A tryptophan on a beta strand was the most distinctive residue of the binding site on CutA1, a divalent ion tolerance protein from Methanocella. It shared that surface with tyrosines, some basic residues and many acidic ones.

Target sequence: MFSVVYIICRDMEEAGRIARALVEERLVACANCDVVRSVYRWGGRIEEDSEVSIVCKTTTDRVPEVVKRVKEMHSYELPCITWWSLDGGYQPYLDWVREETLPGHETKGR

Starting nanobody (VHH): QVQLQESGGGLVQPGGSLRLSCAASGFTISTATMSWVRQAPGEGREWVSDILRNSDRTFYADSVKGRFTIARDNVKNTLYLLMDSLKSDDTAVYYCARNVIPHGSRKAHLFTHWGQGTQVTVSS

The two are predicted to dock like this:
Amino acid sequence: MFSVVYIICRDMEEAGRIARALVEERLVACANCDVVRSVYRWGGRIEEDSEVSIVCKTTTDRVPEVVKRVKEMHSYELPCITWWSLDGGYQPYLDWVREETLPGHETKGR
Amino acid sequence: QVQLQESGGGLVQPGGSLRLSCAASGFTISTATMSWVRQAPGEGREWVSDILRNSDRTFYADSVKGRFTIARDNVKNTLYLLMDSLKSDDTAVYYCARNVIPHGSRKAHLFTHWGQGTQVTVSS
Repeated sequence: MFSVVYIICRDMEEAGRIARALVEERLVACANCDVVRSVYRWGGRIEEDSEVSIVCKTTTDRVPEVVKRVKEMHSYELPCITWWSLDGGYQPYLDWVREETLPGHETKGR
Repeated sequence: QVQLQESGGGLVQPGGSLRLSCAASGFTISTATMSWVRQAPGEGREWVSDILRNSDRTFYADSVKGRFTIARDNVKNTLYLLMDSLKSDDTAVYYCARNVIPHGSRKAHLFTHWGQGTQVTVSS
């Protein structure tokens, strides 16, 4: 089973740091970072600002470790970290995602 | 129980310097984004500076950039605001606050806990 993990970060510097760590530690196969316009209610007002999304692909069994690692690095106390299962995909790509998230290719030390 | 206690305010001349302190208890200061917020007489509260949780990244309001420095001492569990080149417009009560940022980190501030404030007066 494969999942997409969706993360919202303060800016590209934070998103880049988190994305790099997740890939280096083989918790996700890849991470796409993009600037987004956020619209939300805050303090009784509608606020608009720029944030950065991270869209990650990984195996579903890795998701708990991804969430834990992101919480350790994230500047928000209550960050958006959400995920959903993929119903399908281009199989050679999914095969690559599984291969790049296999534990034991490197020591998981930090 | 989370508590924040500011100190170090006072009367200074224009161009002078002050260091504000905020002693935190009931949580580990490095696990929270911490902010300084000020309120001038008859004005609303104005965000001054942040230092982000899980990093030492800092951000400042344009009105104080280059003059103020936020820092924290994780051993003493204390937040600081180093204020240089003070101007009369800096006269305010300064508050230390714990900042929970769910979205739009530069503009969205949820200040869940506040100190009592410390008065800074810059007089000619």

Numbering runs sequentially along each chain, not by an antibody scheme. The structures were predicted and every binding outcome was inferred from them, with nothing measured. Each design added one binder mutation to the parent sequence, the best design up to that point.

Leucine in place of Gly104, in CDR3, was expected to leave affinity about the same, and was not kept. Glycine's backbone had hydrogen-bonded to the target's Glu51, whereas leucine lay against the target's Tyr40. The new packing may have offset the lost bond.

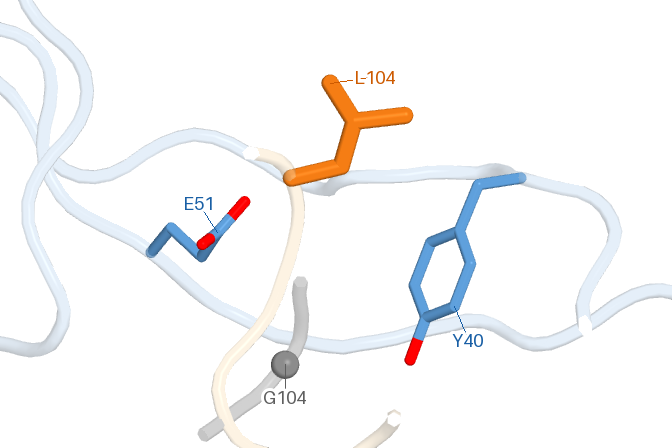
Leucine (orange) in place of Gly104 (gray, overlaid on the new pose), with the target's Tyr40 and Glu51 in blue. Here and below, any dashes link polar atoms that lie close in one sampled model; the text goes by what most predictions agree on, which may be fewer bonds.

Carrying proline in place of Asn54, in CDR2, the binder formed a weaker predicted interaction than the parent sequence. Asparagine had hydrogen-bonded to the target backbone at Glu72 and His74 and rested against Glu72 and Met73. The variant could not be placed reliably, but proline lacks a hydrogen-bond donor and restricts the backbone, and either might explain the loss.

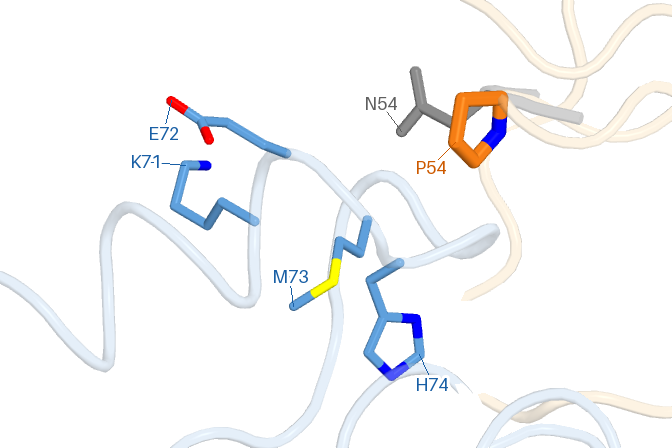
Proline in place of Asn54, with the target's Glu72, Met73 and His74.

The design with arginine in place of Lys107, in CDR3, was predicted to perform on a par with the parent sequence, which stayed unchanged. Lysine had only grazed the target's Glu48, while arginine hydrogen-bonded to its backbone. The charge was conserved, and the added bond apparently counted for little.

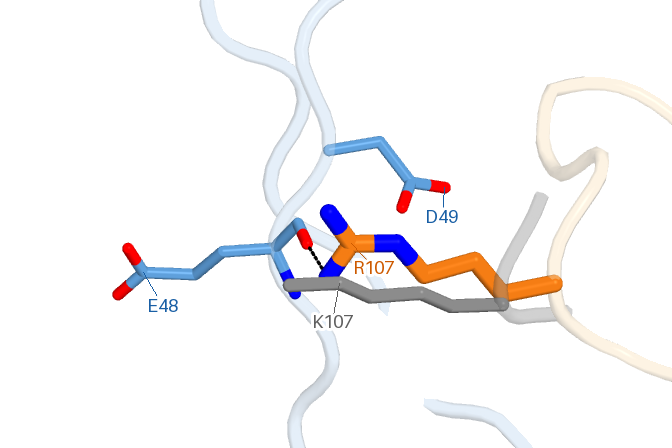
Arginine in place of Lys107, with the target's Glu48 and Asp49.

With glutamate in place of Val100, in CDR3, the binder was predicted to hold the target less firmly. Valine had sat against the target's Glu77. No dependable pose emerged for the variant, though repulsion between neighboring carboxylates was a plausible cause.

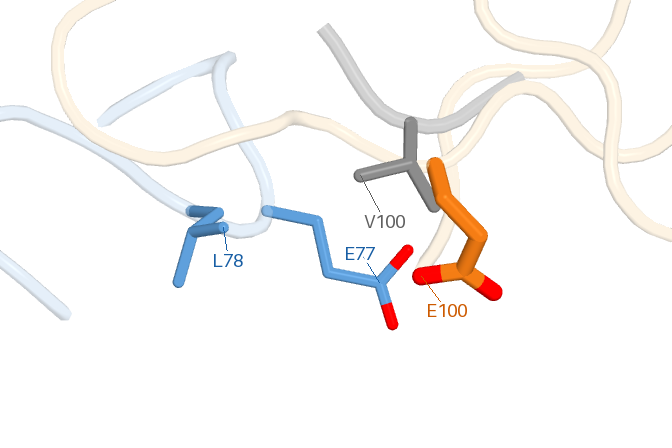
Glutamate in place of Val100, overlaid on the earlier pose, with the target's Glu77 and Leu78.

Carrying tryptophan in place of Arg53, in CDR2, the nanobody was modelled as a weaker binder. Arginine had lain along the target loop from Ser75 to Glu77, hydrogen-bonding to the backbone of His74 and Tyr76. Tryptophan's placement was uncertain, but a rigid ring with one donor would probably struggle to replace those bonds.

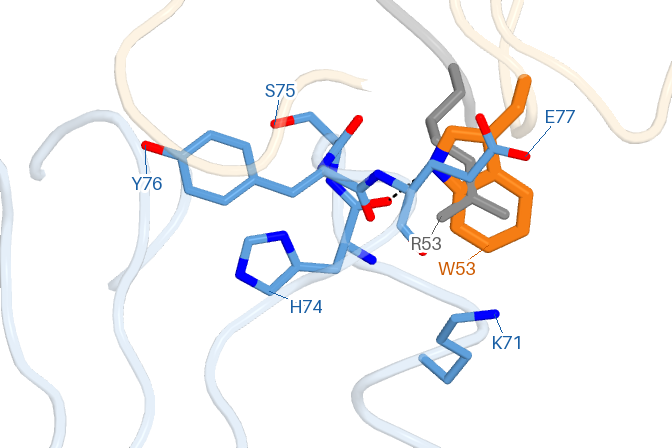
Tryptophan in place of Arg53, with the target's His74 through Glu77.

Aspartate in place of Arg57, also in CDR2, was predicted to be detrimental to binding. Although close to the target's Arg10, the arginine had formed salt bridges with the target's Asp11 and Glu13. The variant gave no trustworthy pose, but reversing the charge presumably turned those attractions into repulsion.

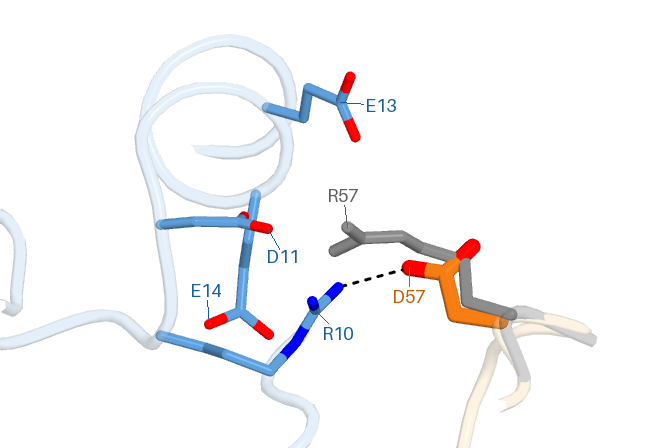
Aspartate in place of Arg57, with the target's Arg10, Asp11 and Glu13.

Tyrosine in place of Arg53 was expected to lower affinity. As with tryptophan, the new contacts could not be assigned. Together, the two aromatic mutations suggested that the target backbone at His74 and Tyr76 was better served by arginine's flexible reach and multiple donors.

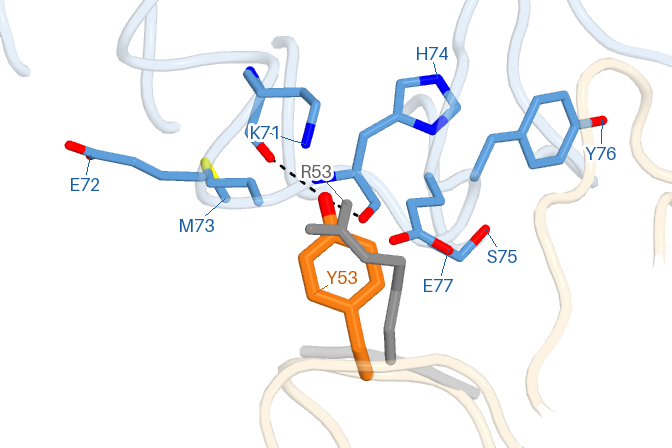
Tyrosine in place of Arg53, with the target's Lys71 through Glu77.

Carrying glycine in place of Ile101, in CDR3, the binder formed a far stronger predicted interaction, and this design became the parent sequence. Isoleucine had pressed on the target's Tyr76, whereas glycine merely brushed Trp42 and Leu78. Elsewhere, the binder's Asp50 and Lys107 gained salt bridges to the target's Arg10 and Glu47, respectively, while the binder's Arg53 lost some packing. Removing a branched side chain may have given the loop room and freedom to settle better.

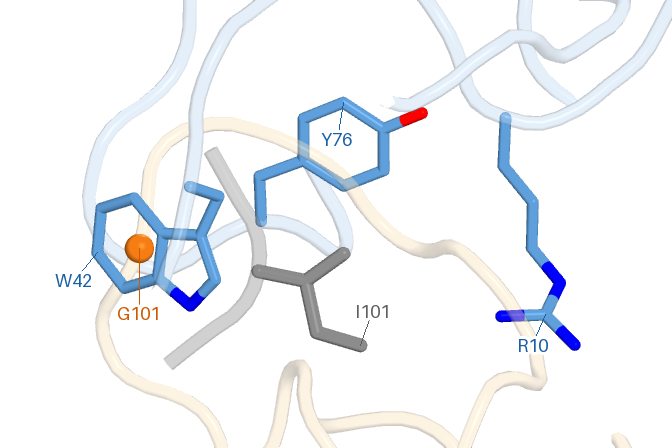
Glycine in place of Ile101, with the target's Arg10, Trp42 and Tyr76.

The design with tyrosine in place of Val100 was computed to perform about as well as this new parent sequence, and was set aside. Valine by now made only glancing contact with the target's Glu77 and Leu78, and tyrosine packed against Glu77. The position seemed to tolerate neutral bulk better than it had tolerated negative charge.

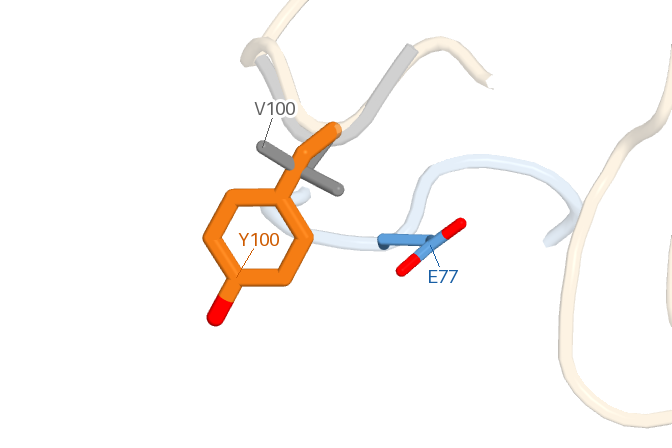
Tyrosine in place of Val100, with the target's Glu77.

With lysine in place of Ser105, in CDR3, the modelled binder held the target about as firmly, so serine stayed. Serine had made no consistent contact. Lysine hydrogen-bonded to the target backbone at Arg10 and Ser50 and leaned on Arg10 and Asp49. However, the binder's Gly104 lost its backbone bond to the target's Tyr76, perhaps cancelling the gain.

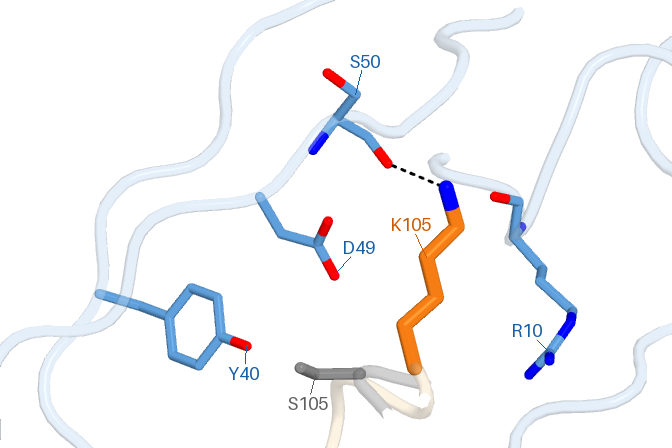
Lysine in place of Ser105, with the target's Arg10, Asp49 and Ser50.

Carrying serine in place of Leu52, in CDR2, the nanobody was predicted to be a weaker binder. Leucine had nestled against the target's Arg10 and Ser75, while serine scarcely reached Ser75. The short polar side chain probably left that space underfilled.

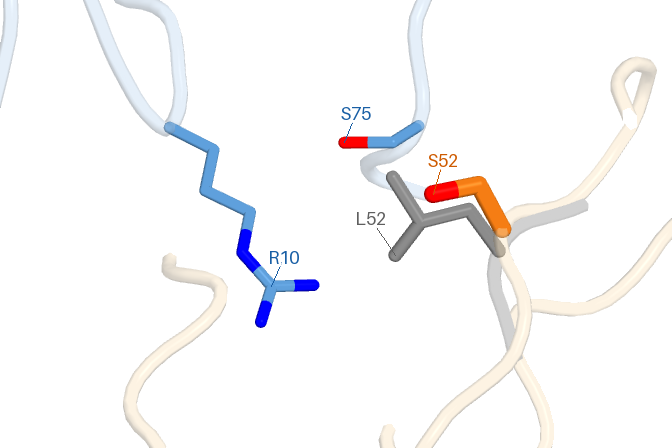
Serine in place of Leu52, with the target's Arg10 and Ser75.

Arginine in place of Ala32, in CDR1, was computed to harm binding. Alanine had hardly touched the target's Glu77, and arginine formed a salt bridge with it. Yet the binder's Leu110 and Thr112 lost their packing against the target's Glu47 and Trp42, respectively. Accommodating the long side chain may have cost more than the bridge repaid.

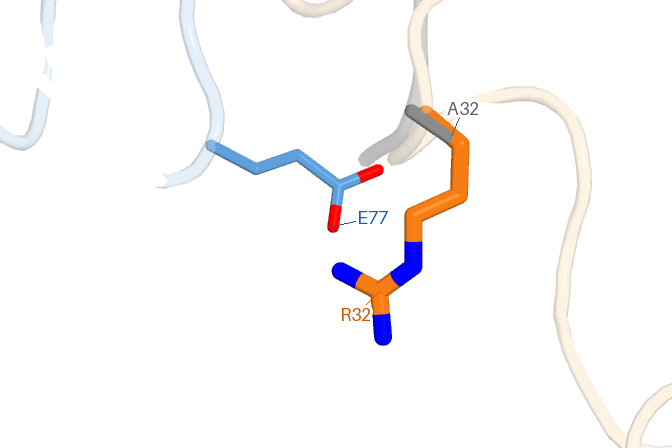
Arginine in place of Ala32, with the target's Glu77.

Methionine in place of Leu110, in CDR3, was expected to raise affinity, and it joined Gly101 in the parent sequence. Leucine had packed against the target's Trp42 and Glu47, with a backbone hydrogen bond to Trp42. Methionine lacked that bond but extended the packing to Tyr40, probably because its flexible, unbranched chain fitted the aromatic surface better. Elsewhere, packing on the target's Met73 and Glu77 increased, while the binder's Asp50 and Phe59 lost contacts with the target's Arg10.

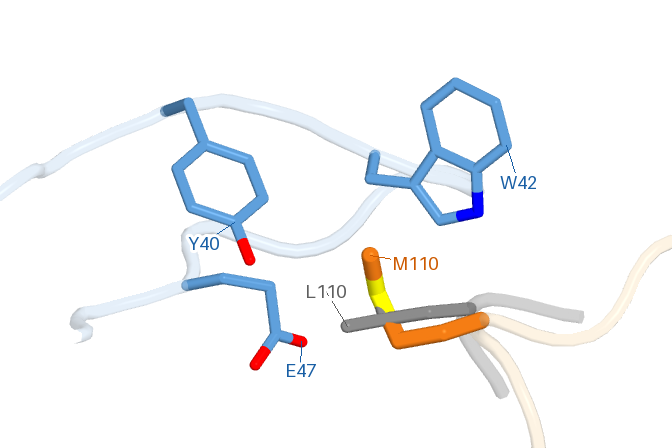
Methionine in place of Leu110, with the target's Tyr40, Trp42 and Glu47.

Carrying glutamate in place of Arg106, in CDR3, the binder formed a weaker predicted interaction. Arginine had sat near the target's like-charged Arg10, and glutamate made a salt bridge with it. Other salt bridges appeared too, but the binder's Gly104 lost its backbone bond to Arg10, and the binder's Thr112 came off the target's Trp42. The contacts did not clearly explain the outcome.

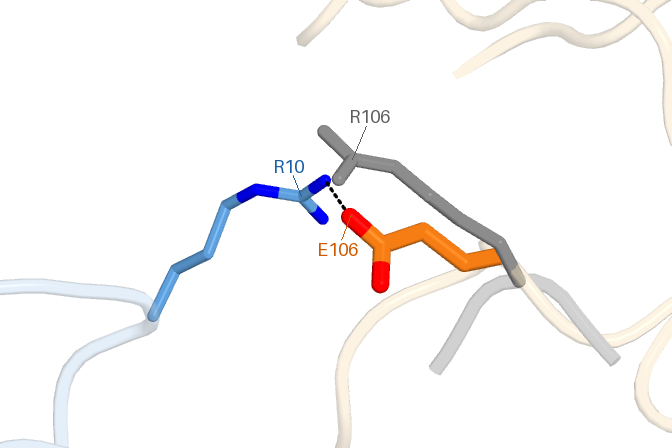
Glutamate in place of Arg106, with the target's Arg10.

The design with glutamate in place of Met110 was predicted to perform worse than the parent sequence. Glutamate still lay against the target's Tyr40, Trp42 and Glu47, and even hydrogen-bonded to Tyr40. Unlike leucine or methionine, however, it brought a negative charge beside Glu47, which likely outweighed the new bond.

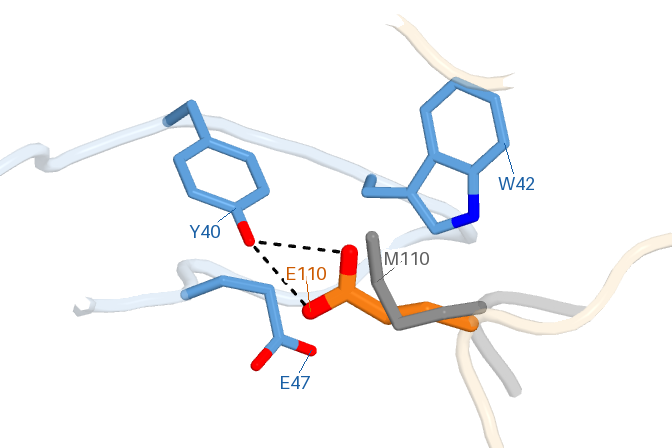
Glutamate in place of Met110, with the target's Tyr40, Trp42 and Glu47.

With histidine in place of Gly101, the binder was predicted to hold the target far less firmly. Histidine packed against the target's Trp42, which glycine had only skimmed, but the binder's Val100, His109 and Thr112 lost packing on the target's Glu77, Glu47 and Trp42, respectively. As with isoleucine, bulk here seemed to keep the rest of CDR3 from seating well.

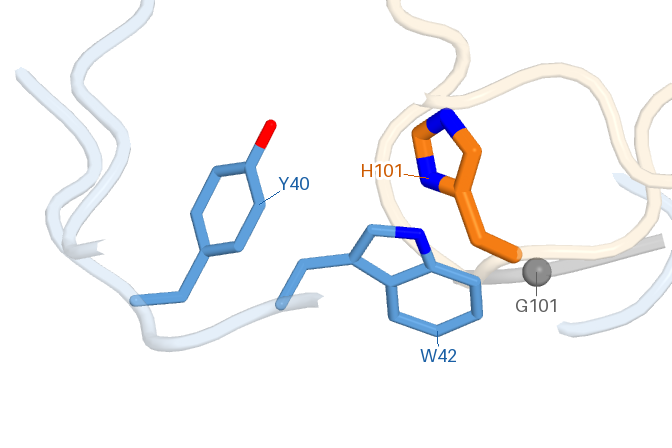
Histidine in place of Gly101, with the target's Tyr40 and Trp42.

The best design overall carried glycine in place of Ile101 and methionine in place of Leu110. Its interface was modelled with confidence, and its predicted binding was far better than that of the starting nanobody.

Final sequence: QVQLQESGGGLVQPGGSLRLSCAASGFTISTATMSWVRQAPGEGREWVSDILRNSDRTFYADSVKGRFTIARDNVKNTLYLLMDSLKSDDTAVYYCARNVGPHGSRKAHMFTHWGQGTQVTVSS

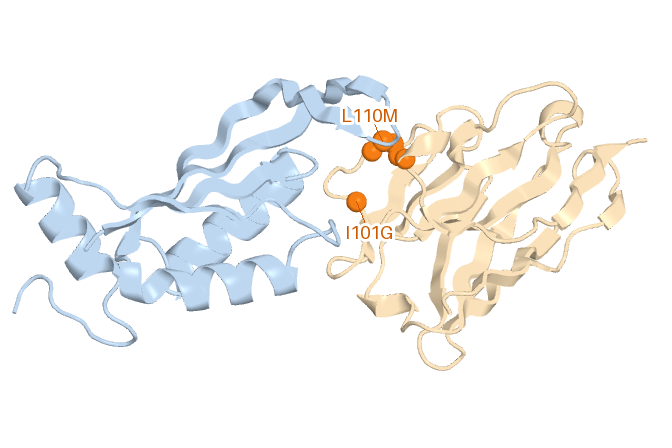
The final complex, with the target pale blue, the binder pale orange, and the mutated positions 101 and 110 as orange spheres.

In CDR2, the predictions favored a sizeable nonpolar side chain at 52, the donors Arg53 and Asn54 facing the target backbone, and a positive charge at 57 beside the target's Asp11 and Glu13. In CDR3, they favored glycine at 101 and a flexible hydrophobic residue at 110. The binder's Pro102, His103, Met110 and Thr112 covered the target's Tyr40 and Trp42 patch, while its Arg98 and Lys107 paired with the target's Glu77 and Glu47.

The predictions disfavored bulk at binder position 101, aromatic rings at 53, proline at 54, serine at 52, arginine at 32, and acidic residues at 57, 100, 106 or 110. They did not reliably reward an extra hydrogen bond or salt bridge, and appeared instead to favor side chains that let the whole interface fit.